# Reshaping a minibinder for a Paracoccaceae DUF1127 protein

Target, a DUF1127 domain-containing protein from Paracoccaceae: MALVQELHGNDAGFTRFFAGLSEALARRKVYRQTLRELKALSARELADLGIHRSMITRVAQEAAYGK

Starting minibinder, 94 residues: PSLEELLEELKKVLKRLFQGVEEGEYSSEQKRYAYQFALAVLRIYRRKEPDEEDFKKVEELYKKAKEAFEGTELAKPVEEAFELAKKIYEARKQ

Predicted complex (target, then binder):
């Protein structure tokens, strides 16, 4: 798709759409990176941080999305 | 304090952060920034040679976490985690 700078009526709409998509992709990246990092921790490391393996997915969801 | 002492203290502060966010009643935005900040600090704690990008991320997220937790019980752990991460990062670069 060509750059939409020439579409005055659609510039704000395309900008908001791509900003929303960009943010969604960034949040998904945070989610996946958090999962990867926490799943790579040893049992000792998790215990030292007070993190149970059962909460890793929820922590990743909260880090990425706040839920 | 030695690098080992700094790492041990940071481990304790990180535990307080993870437990405090989990146990507290915070907004979605507060939880998001707290966990993102704590994870950025965890990278400094875990990595043998954290790079400049690792610490820049800690700085960016510290600004957000500091604002998000101003006046709360997590304000102090947020500040302590940042100061320890900075000291550890500087010690490992030398």
């Amino acid at each position: 798709m060509a750059l939409v700078q020439e579409l005055h009526g659609n510039d704000a709409g395309f900008t908001r759409f791509f900003a929303g998509l960009s943010e969604a992709l960034a949040r998904r990246k945070v989610y996946r990176q958090t999962l990867r990092e926490l799943k790579a921790l040893s049992a000792r490391e998790l215990a030292d941080l007070g993190i149970h393996r059962s909460m890793i997915t929820r922590v990743a969801q909260e880090a990425a999305y706040g839920k | 304090p030695s690098l080992e002492e700094l790492l041990e203290e940071l481990k304790k502060v990180l535990k307080r952060l993870f437990q405090g966010v989990e146990e507290g009643e915070y907004s979605s935005e507060q939880k998001r920034y707290a966990y993102q900040f704590a994870l950025a600090v965890l990278r400094i704690y875990r990595r043998k040679e954290p790079d400049e990008e690792d610490f820049k991320k800690v700085e960016e997220l510290y600004k957000k976490a500091k604002e998000a937790f101003e006046g709360t019980e997590l304000a102090k752990p947020v500040e302590e985690a940042f100061e320890l991460a900075k000291k550890i990062y500087e010690a490992r670069k030398q």

The largely helical target site combines nonpolar residues (L38, L41, L49, I51, V59, A63) with acidic ones (E37, E45, D48, E62). The binder meets it with helices 1 and 2.

All structures here are computed, and effects on binding are estimated from those models, not measured. Each mutant is compared with the reference, the best design so far. Residues belong to the binder unless marked as the target's.

## R32K/L39E

What does R32K/L39E do in helix 2?

Predicted affinity is far lower. L39 lies against target T34 and L38, whereas E39 loses the leucine and approaches target E37. R43's salt bridge to that acid disappears, and K32 remains near the like-charged target R27. Repulsion between glutamates is a plausible cause, though neither replacement is tested alone.

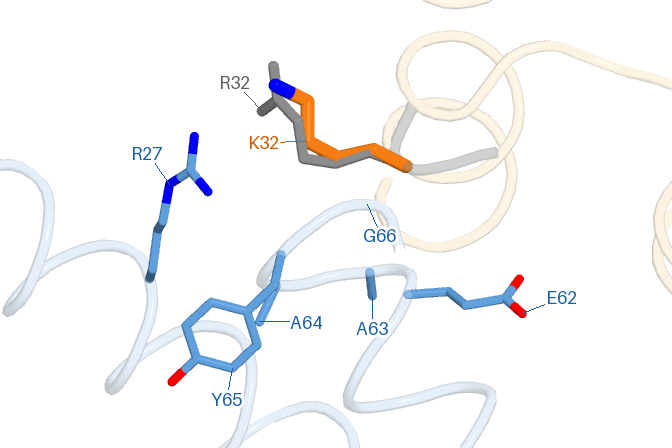
R32K near target R27 and E62 to G66, with the old side chain gray, the new one orange and target residues blue. Each close-up shows one of several predicted models, with close polar atoms joined by dashes; the discussion ignores those that don't recur across predictions.

## E22A/K31R

How does E22A/K31R fare?

It is a better predicted binder and becomes the reference. In helix 1, A22 gives up a salt bridge to target R58 but removes a negative charge near target E62. In helix 2, R31 pairs with that acid, which K31 only grazed, and touches target G66. Better charge matching probably outweighs the lost bridge.

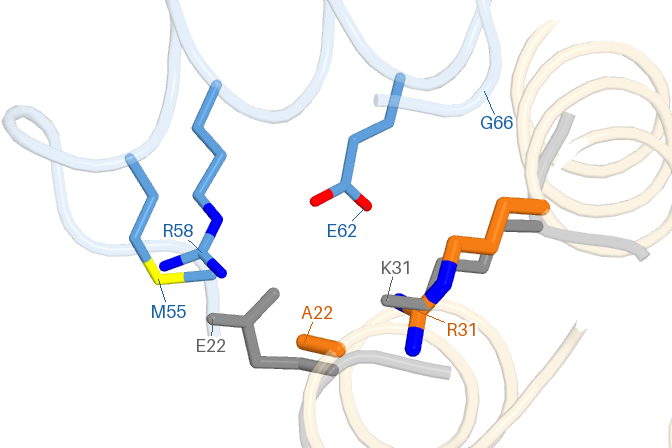
E22A/K31R beside target M55, R58, E62 and G66.

## R43H/R46V

What follows from R43H/R46V, late in helix 2?

The modelled interaction gets much weaker. R43 and R46 form salt bridges with target E37 and E45, respectively. Histidine and valine, shorter and largely uncharged, make neither and scarcely reach the target, which likely explains the loss.

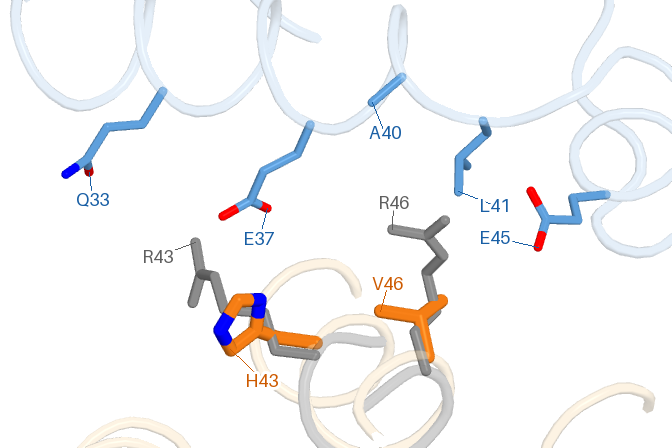
R43H/R46V facing target E37, L41 and E45.

## K11R/L42Y

How does K11R/L42Y compare with the reference?

It is predicted to be tolerated, but is not kept. In helix 1, R11 touches target D48 without lysine's salt bridge. In helix 2, Y42 retains target L49 and adds target L41, while L39 loses target L38. Gains and losses may cancel.

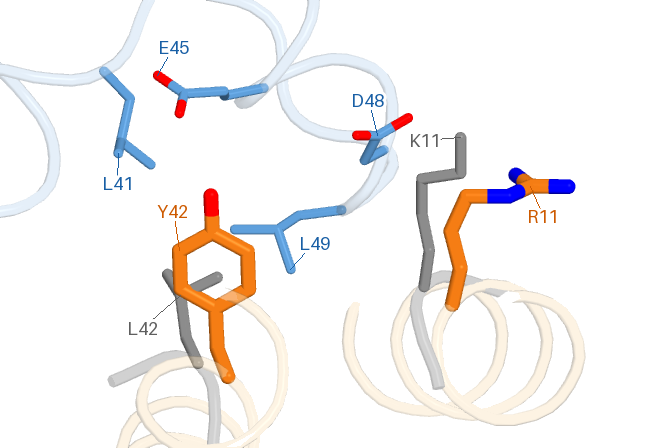
K11R/L42Y near target L41, E45, D48 and L49.

## S28R/R43I

What is the effect of S28R/R43I in helix 2?

The pair is expected to reduce affinity sharply. R28 still touches target G66 but brings positive charge near target K67. I43 rests on target E37 yet cannot form arginine's salt bridge. Both electrostatic changes could contribute.

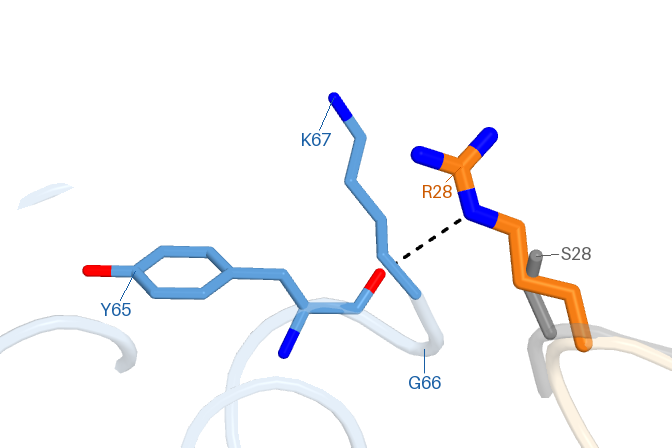
S28R beside target Y65, G66 and K67.

## A34M/F82Y

What happens with A34M/F82Y, in helices 2 and 4?

Predicted affinity is about the same, and the reference stands. Neither position holds a steady target contact before or after. R32 loses target A64 and Y65, and Q36 loses target V30, suggesting that those contacts matter little.

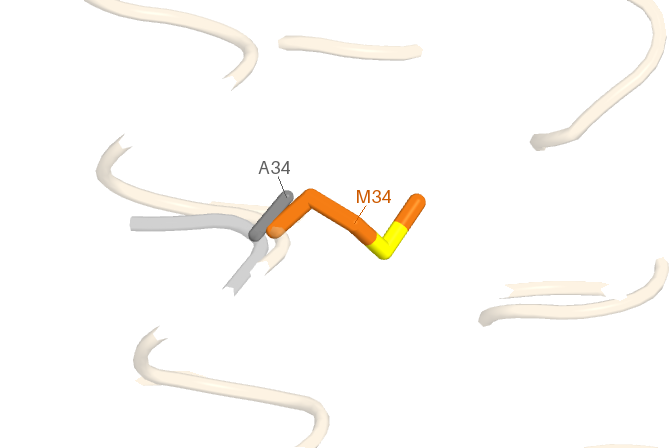
A34M, with no target residue close enough to draw.

## R31K/L39M

How does helix 2 respond to R31K/L39M?

The pair is predicted to be advantageous, making this the new reference. K31 preserves arginine's salt bridge to target E62. M39 keeps leucine's contacts with target T34 and L38 and also reaches target E37. Its longer, flexible chain may fit this surface better, although the replacements are not separated.

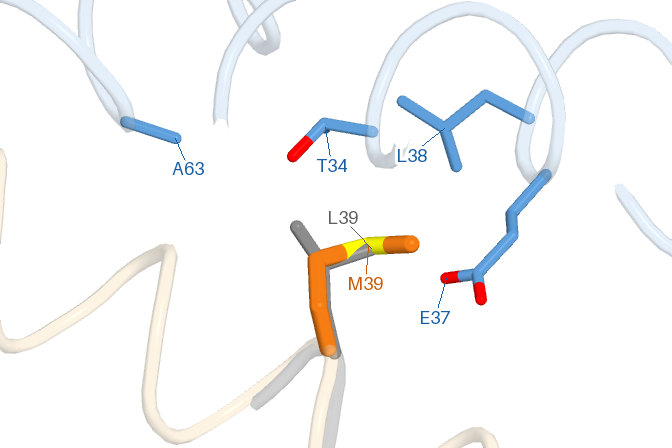
L39M among target T34, E37, L38 and A63.

## R32P/K76E

What comes of R32P/K76E?

The modelled interaction is essentially unchanged, and neither replacement is kept. R32 spans target R27 and A63 to G66; P32 touches only the glycine, and S28 loses its hydrogen bond there. Relief of repulsion from target R27 may compensate. Position 76, in helix 4, stays off the interface.

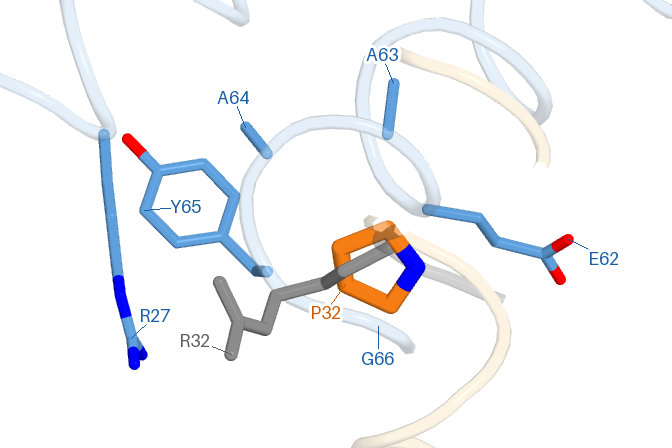
R32P near target R27 and E62 to G66.

## K15F/M39W

How does K15F/M39W turn out?

It is a far poorer predicted binder. In the reference, helix 1's K15 meets target L49 and G50, and M39 meets target T34, E37 and L38. The mutant cannot be placed reliably on the target, so its contacts are unknown. Crowding by tryptophan is only a guess.

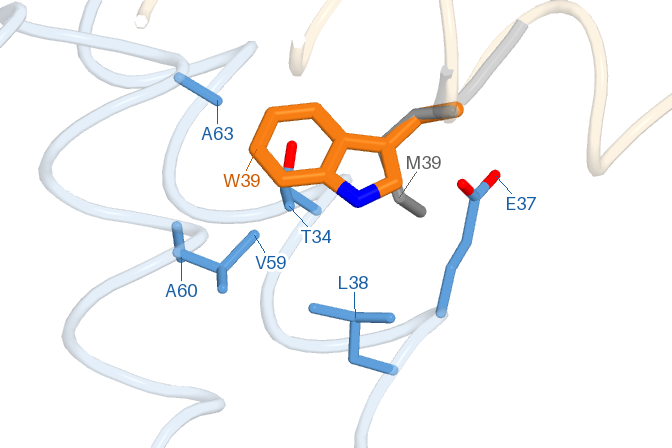
M39W, overlaid on the reference's pose, near target T34, E37, L38 and V59.

## K11N/L14M

What does K11N/L14M do in helix 1?

Predicted affinity is lower. N11 touches target D48 without a salt bridge, and M14 only brushes target L49, where leucine sat snugly. Because K11R/L42Y loses the same bridge at no overall cost, looser packing may matter here.

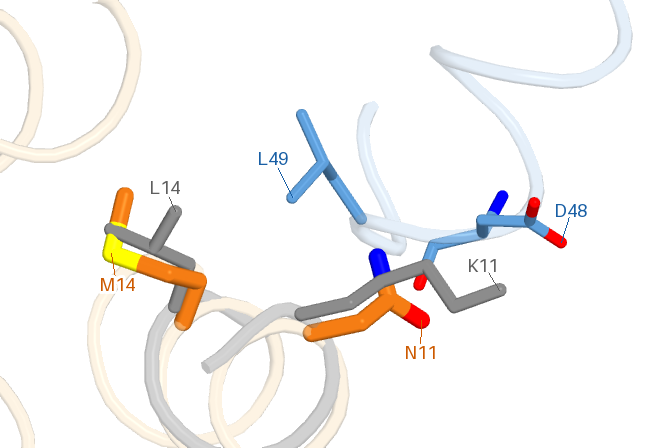
K11N/L14M facing target D48 and L49.

## K11Y/L42A

Where does K11Y/L42A leave the design?

The pair is predicted to be severely damaging. Y11 touches target D48 but lacks lysine's charge, and little A42 no longer reaches target L49. K31's bridge to target E62 also goes. Lost nonpolar packing plausibly compounds the lost charge pairs.

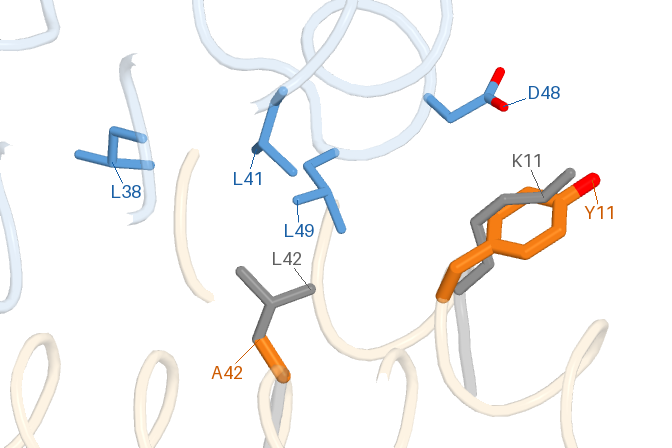
K11Y/L42A near target L38, L41, D48 and L49.

## Q19N/M39I

What results from Q19N/M39I?

The modelled interaction gets weaker. In helix 1, the shorter N19 nearly loses glutamine's contact with target G50, and K31 no longer pairs with target E62. I39 touches the same residues as methionine, so the contacts do not reveal whether its branched shape matters.

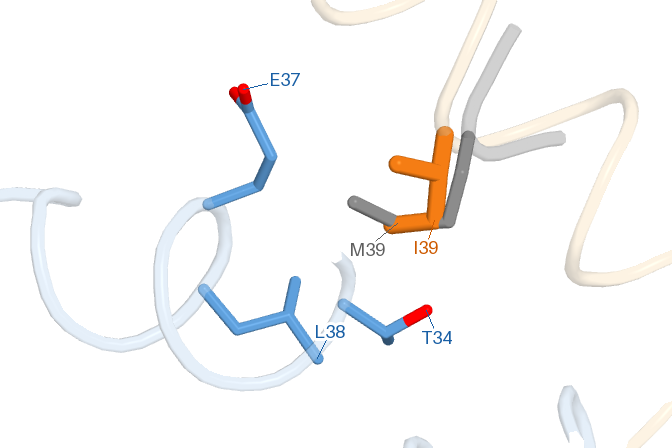
M39I against target T34, E37 and L38.

## F18V/R46M

How does F18V/R46M affect the interface?

Predicted affinity is much lower. F18, in helix 1, covers target L49 and I51; valine keeps only the latter. M46 retains target L41 but forfeits the salt bridge to target E45, and K31's bridge also disappears. Reduced nonpolar coverage and lost charge pairing probably both count.

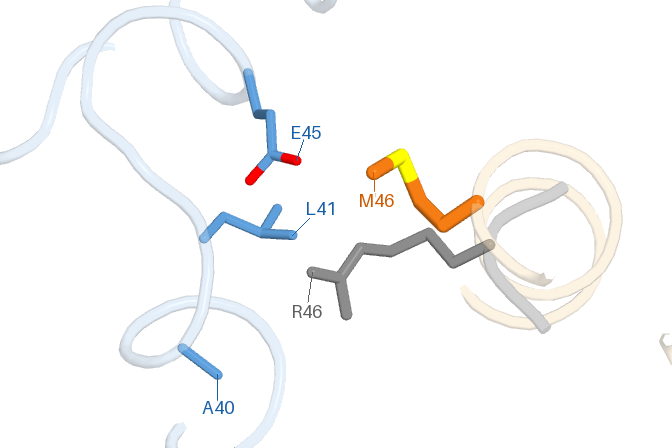
R46M beside target A40, L41 and E45.

## F18L/L42H

What is expected of F18L/L42H?

This mutant is a poorer predicted binder. L18 keeps target L49 but loses target I51. H42 adds target L41, as tyrosine did, yet K31 and R46 lose their salt bridges. The added contact apparently cannot offset these losses.

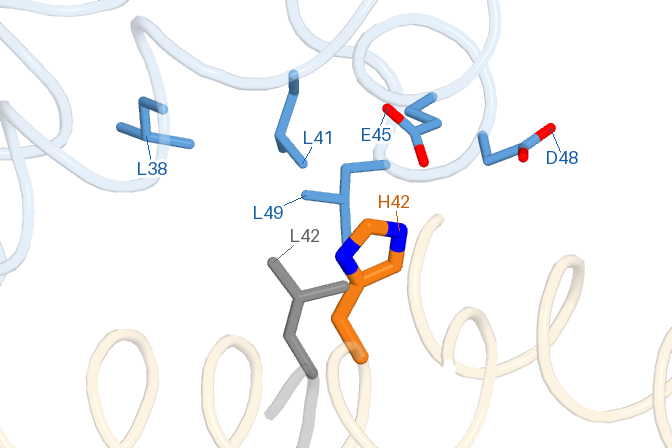
L42H among target L38, L41, E45 and L49.

## Q19L/Y35L

How does the design take Q19L/Y35L?

Predicted affinity holds roughly level, so the reference remains. L19 still meets target G50, and L35, in helix 2, keeps tyrosine's contacts with target V59, E62 and A63. Nonpolar bulk appears sufficient at 35, without a ring or hydroxyl.

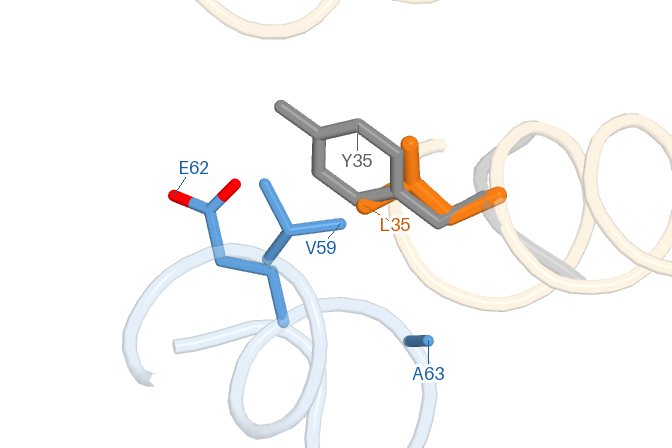
Y35L against target V59, E62 and A63.

## K15L/R32I

What does K15L/R32I bring?

The pair is predicted to be tolerated, but is not adopted. L15 keeps target L49 and loses target G50. I32 retains only target Y65 and G66 but removes the like charge near target R27, possibly an even trade.

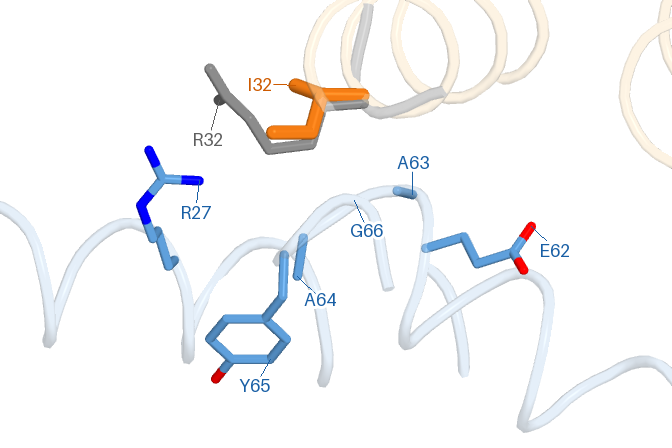
R32I near target R27 and E62 to G66.

## The resulting design

The best design overall carries E22A/L39M, with position 31 back to lysine. Its predicted affinity is far higher than the starting design's, and its interface is modelled with confidence. K31 now pairs with target E62, perhaps helped by the removal of E22.

Final sequence: PSLEELLEELKKVLKRLFQGVAEGEYSSEQKRYAYQFAMAVLRIYRRKEPDEEDFKKVEELYKKAKEAFEGTELAKPVEEAFELAKKIYEARKQ

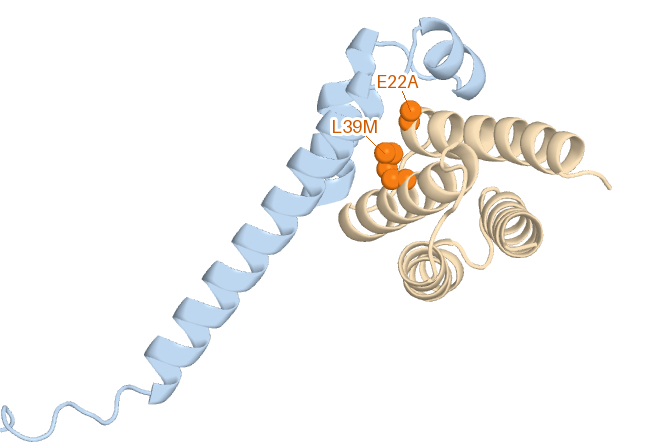
The whole final complex, target pale blue and binder pale orange, with the changed side chains A22 and M39 as orange spheres.

## What this target wants from a binder

The predictions favor a nonpolar center flanked by positive charges, though paired replacements leave individual contributions uncertain. L14, F18 and L42 cover the patch at target L49 and I51, while flexible M39 suits target T34, E37 and L38. Tyrosine or leucine serves at 35.

Long basic side chains are favored opposite the acids: lysine or arginine at 31 for target E62, R43 for target E37 and R46 for target E45. K11's bridge to target D48 seems more dispensable, and position 32 is permissive.

The models argue against acids at 22 or 39, smaller side chains at 18 or 42, loss of charge at 43 or 46 and, less certainly, branched or very bulky residues at 39.